The target was a KfrA N-terminal DNA-binding domain-containing protein from Pseudoalteromonas, possibly just one domain of it. The binder was an antibody Fv.

Target sequence: MHPAVLNAIAALVAQGKTPTVATTKAKLAEPVAMPLIIAGLTAYKNNPDLLSALDEQPNQSTQSPEQDSAQTQLDRIEAKLDKLLALLESR

Starting design: VH: EVQLVESGGGLVKPGGSLKLSCAASGFTVSSGAMSWVRQTPEKRLELVAHIDHGGGIIYYPDTVKGRFTISRDNAKNTLYLQMSSLKSEDTAMYYCTRTPLVIQAMAYWGQGTTLTVSS VL: DIVMTQSHKFMSTSVGDRVSITCKASQDIEGFLAWYQQRPGQSPKLLIYSASRRYTGVPDRFTGSGSGTDFTFTISSVQAEDLAVYYCQQSDSYLRTFGGGTKLEIK

Modelled complex:
């Protein structure tokens, strides 16, 4: 899931709101293509516990030390999100 | 349990540099957002660096942009703040904070580490 | 930047009183507001998030209300340990900004 979409969904949910395409798009910190917004909302709808699961991620100290860059961290988070999404949707 | 422990503060002359560390336990530093927040001698709170979950978005206020750099070391589970071109206005207590996705507020704060910038 | 204004720097009260602290945002921030308590010599501590939701372990005498630009933090019956500075903070943008703080003094 795109990081800006994840943060927008998390912000809306923290206020007790159900995210929609319109409200998520309005909450984005940066422009995001519509297919990525829809994919993120679909992932959240299929796993409402997604945010709690991401907050409770175990220590990743077994990963390679040379992987300190922001891109490397993004890749690790995307892999965990993909695993969670596979449990939920899809096919 | 979540714990945040800052270190690396001290006395630095104007124009100097210093690197702060925040050792994290009870969570992975890449999960949720993390920030450095400073408290001035006048007791004002100011965010000075923010890194979101996964590290895709990094923010600095204009007062420190270009001088401060936030980073993470996942192997050591540690957040850093590299500070350069320090000014007397940077004198403050520096806190490491964590913002969980589900709360969207700074639920966890360290004890702070003090930076003094003085001739 | 979103400016957060707490109009009172100091408030004096007595144990058992009801006290309200106000916070105003320079633009509509919906409900993206938190309240923090900082006791003397301690780090800030989250009390209220999303304008009105109490964080885990926070006593029910602490409440928050408001949306948009005007927010209120209320202590229904002040206790001696509530001597602290109280800060509001917006989370509508990644560049989180804080109010100037309101010091609650207890006589």
């Amino acid at each position: 899931m795109h990081p800006a979409v994840l943060n927008a969904i998390a912000a809306l949910v923290a206020q007790g709101k159900t995210p929609t395409v319109a409200t998520t798009k309005a909450k984005l910190a940066e422009p995001v293509a519509m297919p990525l917004i829809i994919a993120g909302l679909t992932a959240y709808k299929n796993n409402p516990d997604l945010l709690s699961a991401l907050d409770e991620q175990p220590n990743q100290s077994t990963q390679s030390p040379e992987q300190d860059s922001a891109q490397t961290q993004l890749d690790r988070i995307e892999a965990k999100l993909d695993k969670l999404l596979a449990l939920l949707e899809s096919r | 349990e979540v714990q945040l422990v800052e270190s690396g503060g001290g006395l630095v002359k104007p124009g100097g540099s210093l690197k702060l560390s925040c050792a994290a336990s009870g969570f992975t530093v890449s999960s949720g957002a993390m920030s450095w927040v400073r408290q001035t001698p006048e007791k004002r709170l100011e965010l000075v660096a923010h890194i979101d979950h996964g590290g895709g978005i990094i923010y600095y206020p204009d007062t420190v942009k270009g001088r401060f750099t936030i980073s993470r070391d996942n192997a050591k589970n540690t957040l850093y703040l590299q500070m350069s071109s320090l000014k007397s206005e940077d004198t403050a207590m520096y806190y490491c904070t964590r913002t969980p996705l589900v709360i969207q507020a700074m639920a966890y704060w360290g004890q702070g580490t003090t930076l003094t910038v003085s001739s | 930047d979103i400016v957060m204004t707490q109009s009172h720097k100091f408030m004096s009260t007595s144990v058992g009183d009801r006290v309200s602290i106000t916070c105003k945002a320079s633009q509509d921030i919906e409900g993206f507001l938190a309240w923090y308590q900082q006791r003397p010599g301690q780090s800030p501590k989250l009390l209220i998030y999303s304008a009105s939701r109490r964080y885990t372990g926070v006593p029910d005498r602490f409440t928050g209300s408001g949306s948009g630009t005007d927010f209120t933090f209320t202590i229904s019956s002040v206790q001696a340990e509530d001597l602290a500075v109280y800060y509001c903070q917006q989370s509508d943008s990644y560049l989180r900004t804080f109010g100037g703080g309101t010091k609650l003094e207890i006589k």

The site covered a helical face from Pro3 to Gln15, the nearby Lys17, Lys27 and Ala29, and a stretch from Leu51 to Pro58 that included the acidic Asp55. Binder residues carry H: or L: for the heavy or light chain, numbered sequentially along each, and unprefixed residues belong to the target.

All structures and binding effects here were computed, and only experiments could confirm them. Each variant was built on and compared with the reference, the best design up to that point, which was initially the starting design.

## Variant 1

When it came to H:Arg98→Phe with L:Tyr94→His, predicted binding got far worse. H:Arg98, in CDR-H3, had formed a salt bridge with Asp55 and hydrogen-bonded to its backbone, neither of which a phenylalanine side chain can do. L:Tyr94, in CDR-L3, had hydrogen-bonded to Asn7 and lain against Ala29. The variant could not be placed reliably on the target, so neither edit could be singled out.

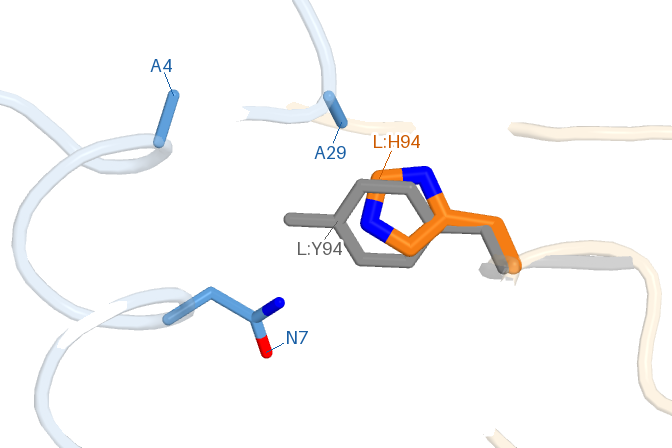
L:Tyr94→His is overlaid on the earlier pose near Ala4, Asn7 and Ala29, with the old side chain gray, the new one orange and target residues blue. The close-ups each come from a single predicted structure, whose polar contacts are dashed; the description keeps to bonds found in a majority of the models.

## Variant 2

With H:Ile57→Trp and L:Gly31→Lys, modelled engagement with the target faded sharply. H:Ile57, in CDR-H2, had rested on Ala4, while the backbone of L:Gly31, in CDR-L1, had hydrogen-bonded to Gln15. No dependable pose emerged. Tryptophan may have been too bulky, or lysine unwelcome near the positive Lys17 and Lys27.

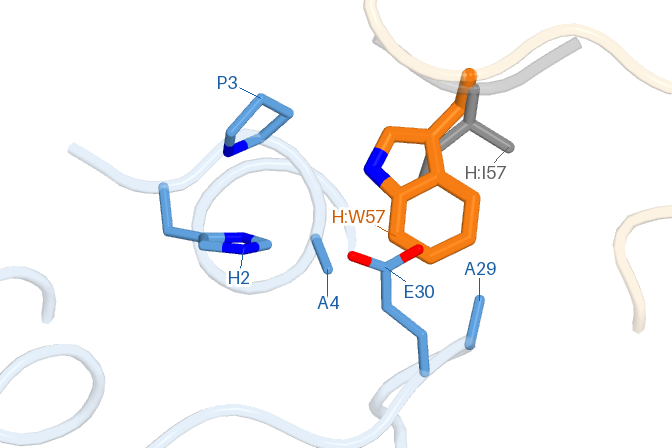
H:Ile57→Trp is overlaid on the earlier pose near Pro3, Ala4, Ala29 and Glu30.

## Variant 3

H:His53→Ser and L:Phe32→Ala rendered the binder stickier toward the target in the prediction, and this variant became the reference. H:His53, in CDR-H2, had hydrogen-bonded to the Pro3 backbone and packed against Leu6 and Asn7; serine only grazed Leu6 and Ile77. L:Phe32, in CDR-L1, had touched Ala11, Gln15 and Lys27; alanine just brushed Gln15.

Some neighbouring contacts also went, but H:Asp52 gained a hydrogen bond to Asn7 and L:Glu30 a salt bridge with Lys27. Removing bulk may have let these polar partners meet.

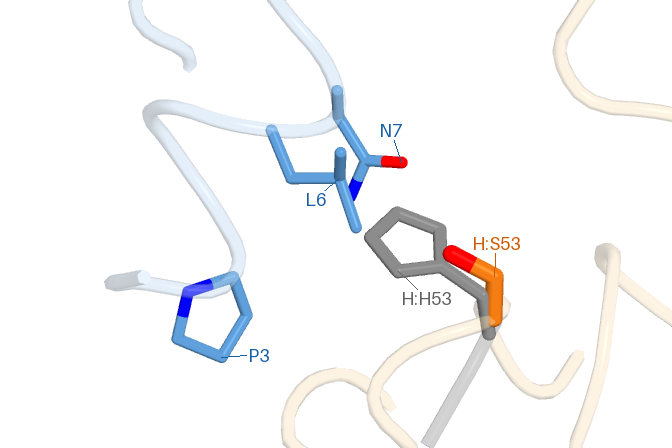
H:His53→Ser is shown beside Pro3, Leu6 and Asn7.

## Variant 4

From what the model said, H:Gly56→Leu with L:Arg53→Tyr greatly diminished binding. H:Gly56, in CDR-H2, had sat just within reach of Pro3 and Leu74, and L:Arg53, in CDR-L2, had skimmed Val13 through Gly16. Such light contacts did not explain the failure to find a convincing pose. Leucine may have strained a loop suited to glycine, or the arginine's charge may have mattered.

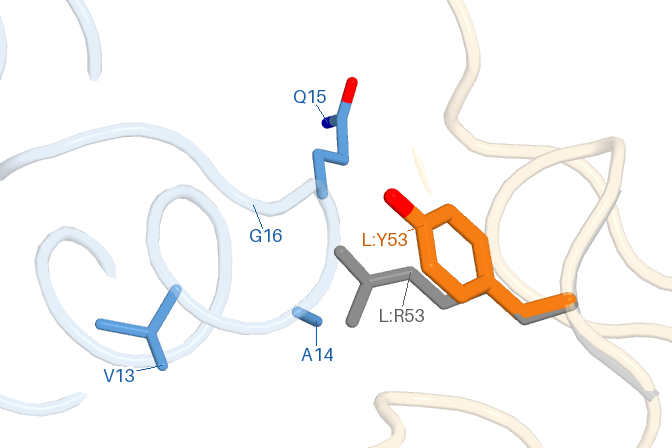
L:Arg53→Tyr is overlaid on the earlier pose beside Val13, Ala14, Gln15 and Gly16.

## Variant 5

H:Phe27→Trp with H:Gly54→Lys was a predicted loss for binding. In CDR-H1, the larger ring added only a glancing touch of Pro58 to those with Gln57 and Asn59. In CDR-H2, glycine had lain near Leu74 and Ile77, and lysine found no lasting partner. The pose moved, perhaps because a long, charged side chain suited those greasy neighbours poorly.

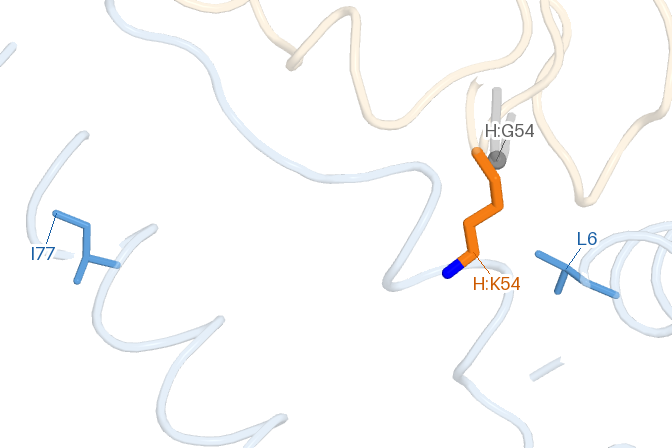
H:Gly54→Lys is shown with Leu6 and Ile77.

## Variant 6

As for H:Ser53→His, predicted binding got better, and this variant became the reference. Where serine had scarcely reached the target, the restored ring packed against Leu6 and Leu54, probably covering hydrophobic surface that serine left open. H:Ser31 also gained a hydrogen bond to the Leu54 backbone.

This design differed from the start only by L:Phe32→Ala, so the comparison isolated that edit as beneficial. The serine had evidently been a cost hidden within a favourable pair.

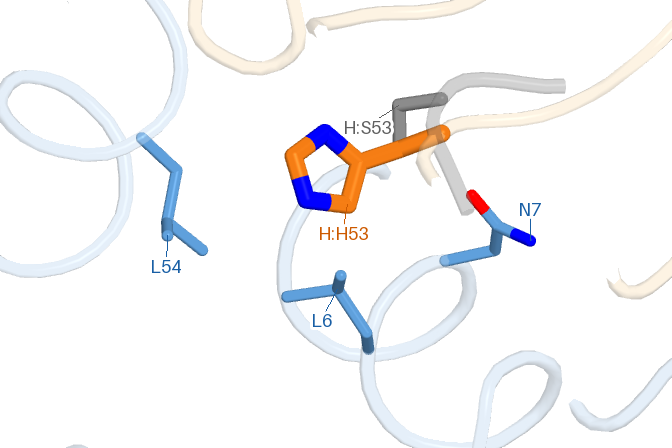
H:Ser53→His is shown beside Leu6, Asn7 and Leu54.

## Variant 7

The L:Arg53→Trp and L:Tyr94→Phe variant's predicted engagement with the target fell steeply. L:Arg53 had hydrogen-bonded to the Ala14 backbone, and phenylalanine lacked the hydroxyl with which L:Tyr94 could bond to Asn7. No trustworthy pose was found. Both aromatic replacements of L:Arg53 had now accompanied large losses, though neither was tested alone.

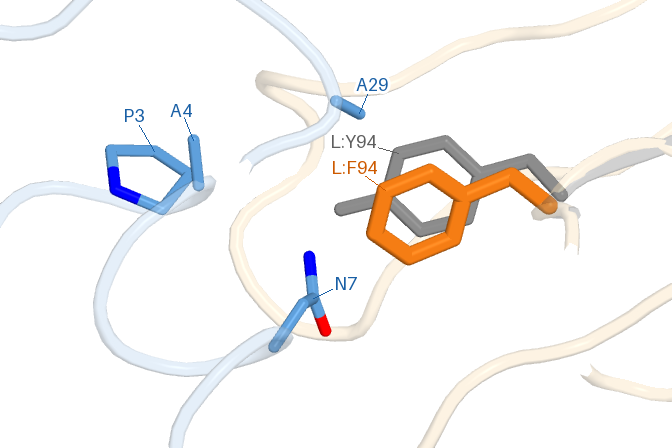
L:Tyr94→Phe is overlaid on the earlier pose near Pro3, Ala4, Asn7 and Ala29.

## Variant 8

L:Tyr49→Lys and L:Tyr94→Arg made the modelled binder stickier, and both were carried into the new reference. L:Arg94 gave up the tyrosine's contacts with Asn7 but stayed against Ala29 and formed a salt bridge with the target's Glu30. Arginine suited this spot, offering a long stem for packing and a positive tip for the acid. Framework position L:49 made no stable contact before or after, so the salt bridge was the likelier explanation, although an indirect contribution from the lysine remained possible.

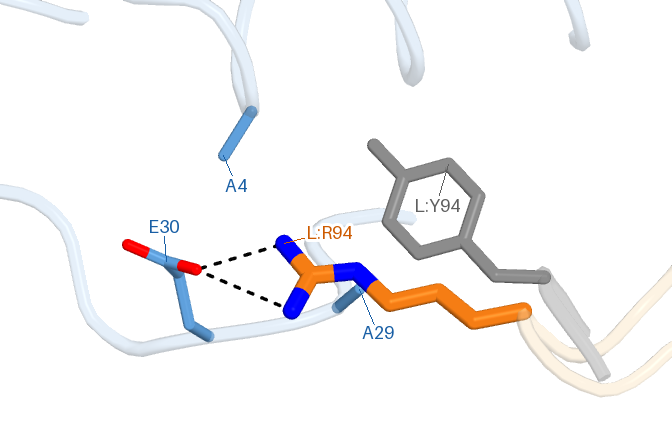
L:Tyr94→Arg is shown near Ala4, Ala29 and Glu30, with the old binder overlaid on the new pose.

## Variant 9

According to the model, H:Arg98→Gly with H:Ile103→Thr weakened binding greatly. The arginine's hydrogen bond to the Asp55 backbone vanished, as did the isoleucine's faint touch on Ala14. The binder shifted and picked up contacts with Pro3, Asn7 and Glu30, but H:Ser31 lost its bond to the Asp55 backbone, H:Asp52 let go of Asn7, and H:His53 left Leu54. These CDR-H3 side chains may have been holding the wider interface in register.

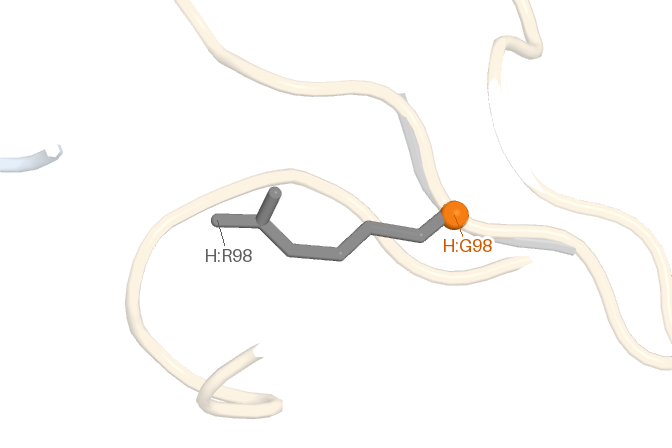
H:Arg98→Gly is shown with the old binder overlaid on the new pose and no target residue close enough to draw.

## Variant 10

H:Ser31→Asn with L:Glu30→Ser was binding-neutral in the prediction, so the reference stood. In CDR-H1, asparagine kept the serine's packing and hydrogen bond at the Asp55 backbone and extended both to Gln57. Meanwhile, L:Ser30 lost the salt bridges with Lys17 and Lys27 and only brushed Gln15 and Lys17. A gain may have cancelled a loss, or both changes may have mattered little.

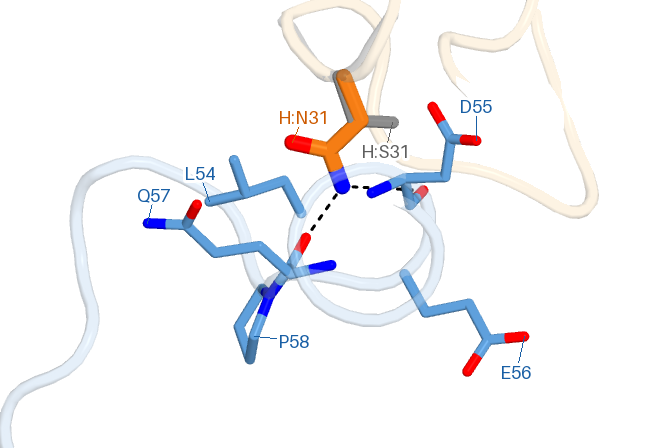
H:Ser31→Asn is shown beside Leu54 through Pro58, with the old binder overlaid on the new pose.

## Variant 11

When it came to H:Val102→Ser with L:Ala32→His, computed binding got worse, and the reference stayed. At CDR-H3 position 102, serine kept the backbone bond to Asp55 and added a side-chain bond, but lost the valine's packing on Ser52. L:His32 touched Ala11 and Gln15 and hydrogen-bonded to Lys27. Elsewhere, H:Pro100 gained contact with Asp55 while H:Leu101 lost its packing there, and H:Ile57 left Pro3.

New hydrogen bonds need not repay the cost of stripping water from polar groups. Putting a ring back at L:32 may also have undone the benefit of alanine.

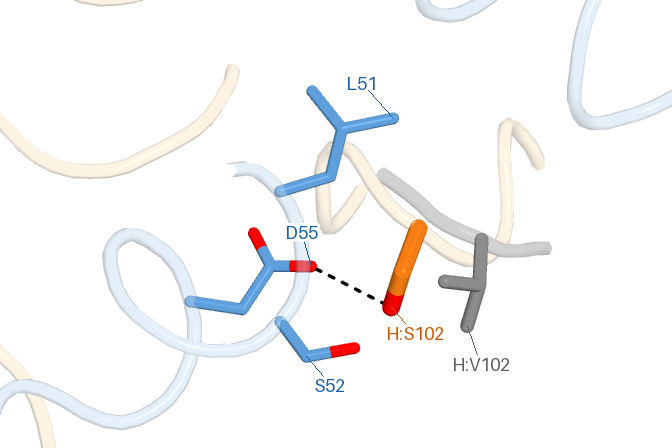
H:Val102→Ser is shown beside Leu51, Ser52 and Asp55.

## Variant 12

With H:Arg98→Lys and H:Pro100→Val, expected engagement with the target faded drastically. Both CDR-H3 residues had faced Asp55, the arginine bonding to its backbone and the proline just touching it. The model gave no reliable pose. Keeping the positive charge was not enough in this pair: lysine lacks arginine's broad hydrogen-bonding head, and removing proline may have loosened the loop.

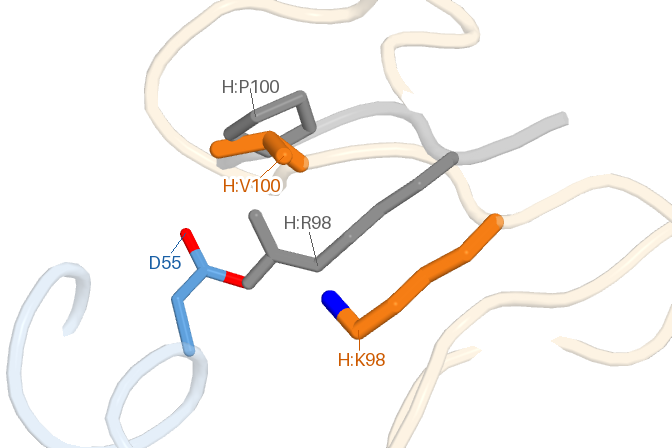
H:Arg98→Lys and H:Pro100→Val are shown with Asp55.

## Variant 13

H:Ser31→His alone left the binder less sticky in the model. Serine had nestled against Asp55 and hydrogen-bonded to its backbone, whereas histidine lay against Pro58 instead. Since asparagine had kept that bond, the position probably needed a compact hydrogen-bond donor, with polarity alone being insufficient.

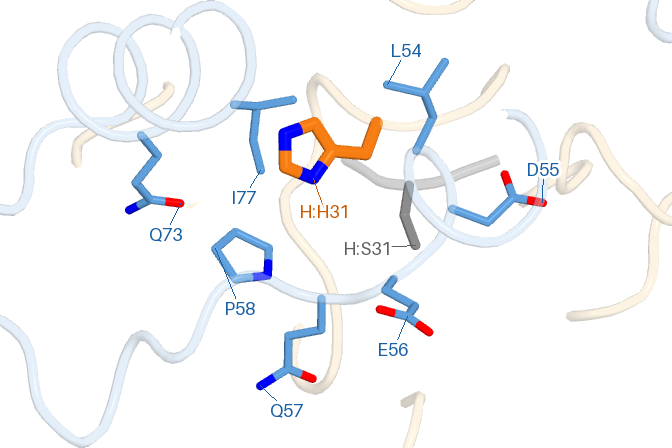
H:Ser31→His is shown with target residues including Leu54, Asp55, Gln57 and Pro58.

## Variant 14

From what the model said, L:Gly31→Leu with L:Arg94→Val had little effect on binding, and neither edit was kept. Leucine replaced the backbone hydrogen bond to Gln15 with packing on the same residue. Valine lost the salt bridge with Glu30 and hardly reached Ala29. The pose shifted, and the new packing may have compensated. That salt bridge was therefore not indispensable, nor was glycine at L:31.

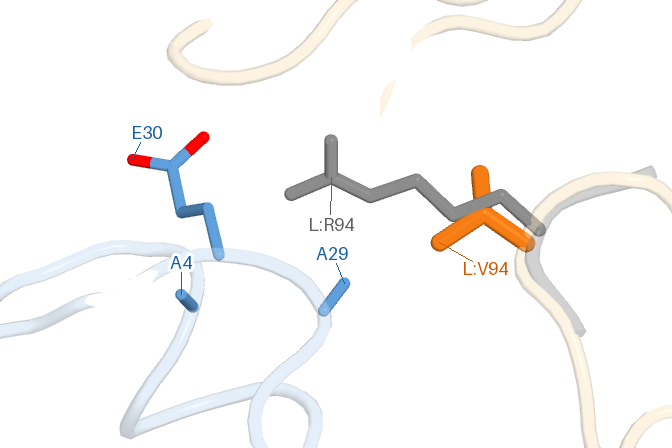
L:Arg94→Val is shown near Ala4, Ala29 and Glu30.

## Variant 15

H:Val102→Leu with L:Arg94→Phe was a computed loss for binding. Leucine kept the valine's contacts with Leu51, Ser52 and Asp55. Phenylalanine packed against Asn7 and Ala29 but could not pair with Glu30. Because the previous variant had tolerated losing that salt bridge, the contacts explained this result only partly. Extra bulk at either position may have caused the accompanying shift in pose.

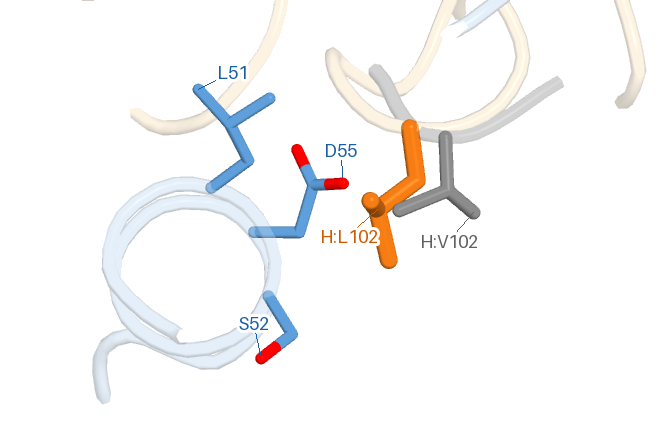
H:Val102→Leu is shown beside Leu51, Ser52 and Asp55.

## Variant 16

As for H:Ser31→Val with L:Ser50→Ile, predicted binding got worse. Each serine had hydrogen-bonded to the target backbone, H:Ser31 at Asp55 and L:Ser50, in CDR-L2, at Ala14. Their nonpolar replacements packed against Leu54 and Gln15, respectively. The binder moved, gaining contacts with Asn7, Glu30 and Asn59, while H:Arg98 lost Asp55, H:His53 lost Leu54 and H:Ile57 lost Pro3. Greasy contact seemed a poor substitute for directional bonds.

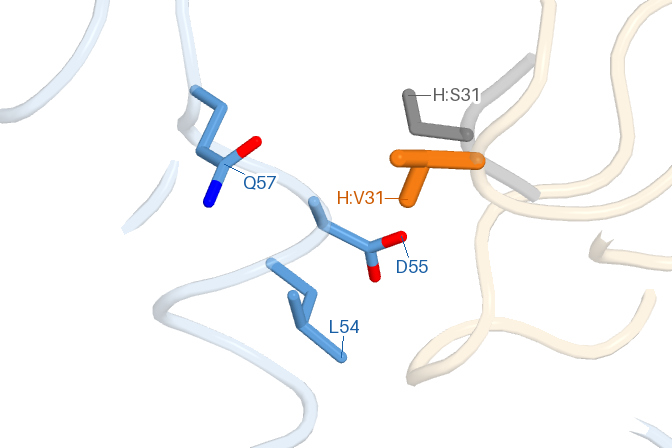
H:Ser31→Val is shown near Leu54, Asp55 and Gln57, with the old binder overlaid on the new pose.

## Variant 17

The H:Ser31→Ile and H:Gly56→Ala variant's modelled engagement with the target faded. Isoleucine traded the Asp55 backbone bond for packing on Leu54, and alanine pressed against Pro3, which glycine had only grazed. As the pose shifted, H:His53 and H:Ile57 lost those same partners, suggesting that the new side chains displaced existing contacts. H:Asn77 gained a hydrogen bond to Asn59, but L:Gly31 lost its bond to Gln15.

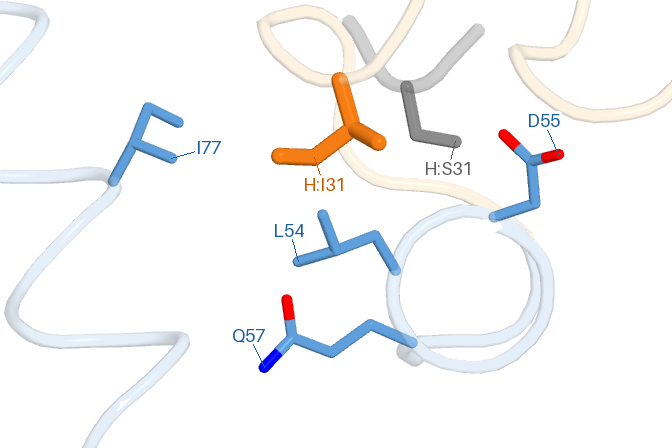
H:Ser31→Ile is shown with Leu54, Asp55, Gln57 and Ile77.

## What the predictions favoured

The best design was variant 8, which carried L:Phe32→Ala, L:Tyr49→Lys and L:Tyr94→Arg. Its predicted binding was far better than the start's, and its interface was modelled with confidence.

Final design: VH: EVQLVESGGGLVKPGGSLKLSCAASGFTVSSGAMSWVRQTPEKRLELVAHIDHGGGIIYYPDTVKGRFTISRDNAKNTLYLQMSSLKSEDTAMYYCTRTPLVIQAMAYWGQGTTLTVSS VL: DIVMTQSHKFMSTSVGDRVSITCKASQDIEGALAWYQQRPGQSPKLLIKSASRRYTGVPDRFTGSGSGTDFTFTISSVQAEDLAVYYCQQSDSRLRTFGGGTKLEIK

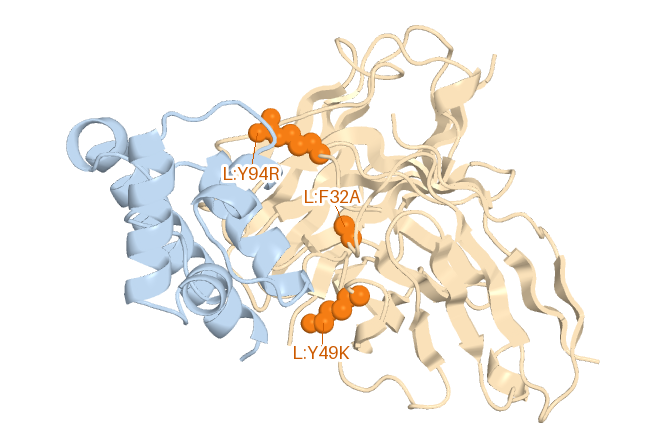
The whole final complex is shown with the target pale blue, the binder pale orange and the side chains that differ from the start as orange spheres.

The predictions favoured a heavy chain organised around Asp55, with arginine at H:98, a compact donor such as serine or asparagine at H:31, and backbone bonds from H:Leu101 and H:Val102. Around these, H:His53 and H:Leu101 covered Leu6 and Leu54, H:Val102 met Leu51 and Ser52, H:Gln104 lay over Ala10, Ala11 and Ala14, and H:Asp52 bonded to Asn7.

On the light chain, they favoured a small residue at L:32, with L:Ser50 and L:Arg53 bonding to the Ala14 backbone. Charges were complementary: L:Glu30 and L:Asp92 faced the target's lysines, and L:Arg94 faced its Glu30. The salt bridges from L:30 and L:94, however, could be traded away in paired edits with little predicted change.

The changes to avoid, mostly on evidence from paired edits, were replacing H:Arg98, putting rings at L:32 or L:53, enlarging the CDR-H2 glycines, shrinking H:His53, and placing a bulky or nonpolar side chain at H:31.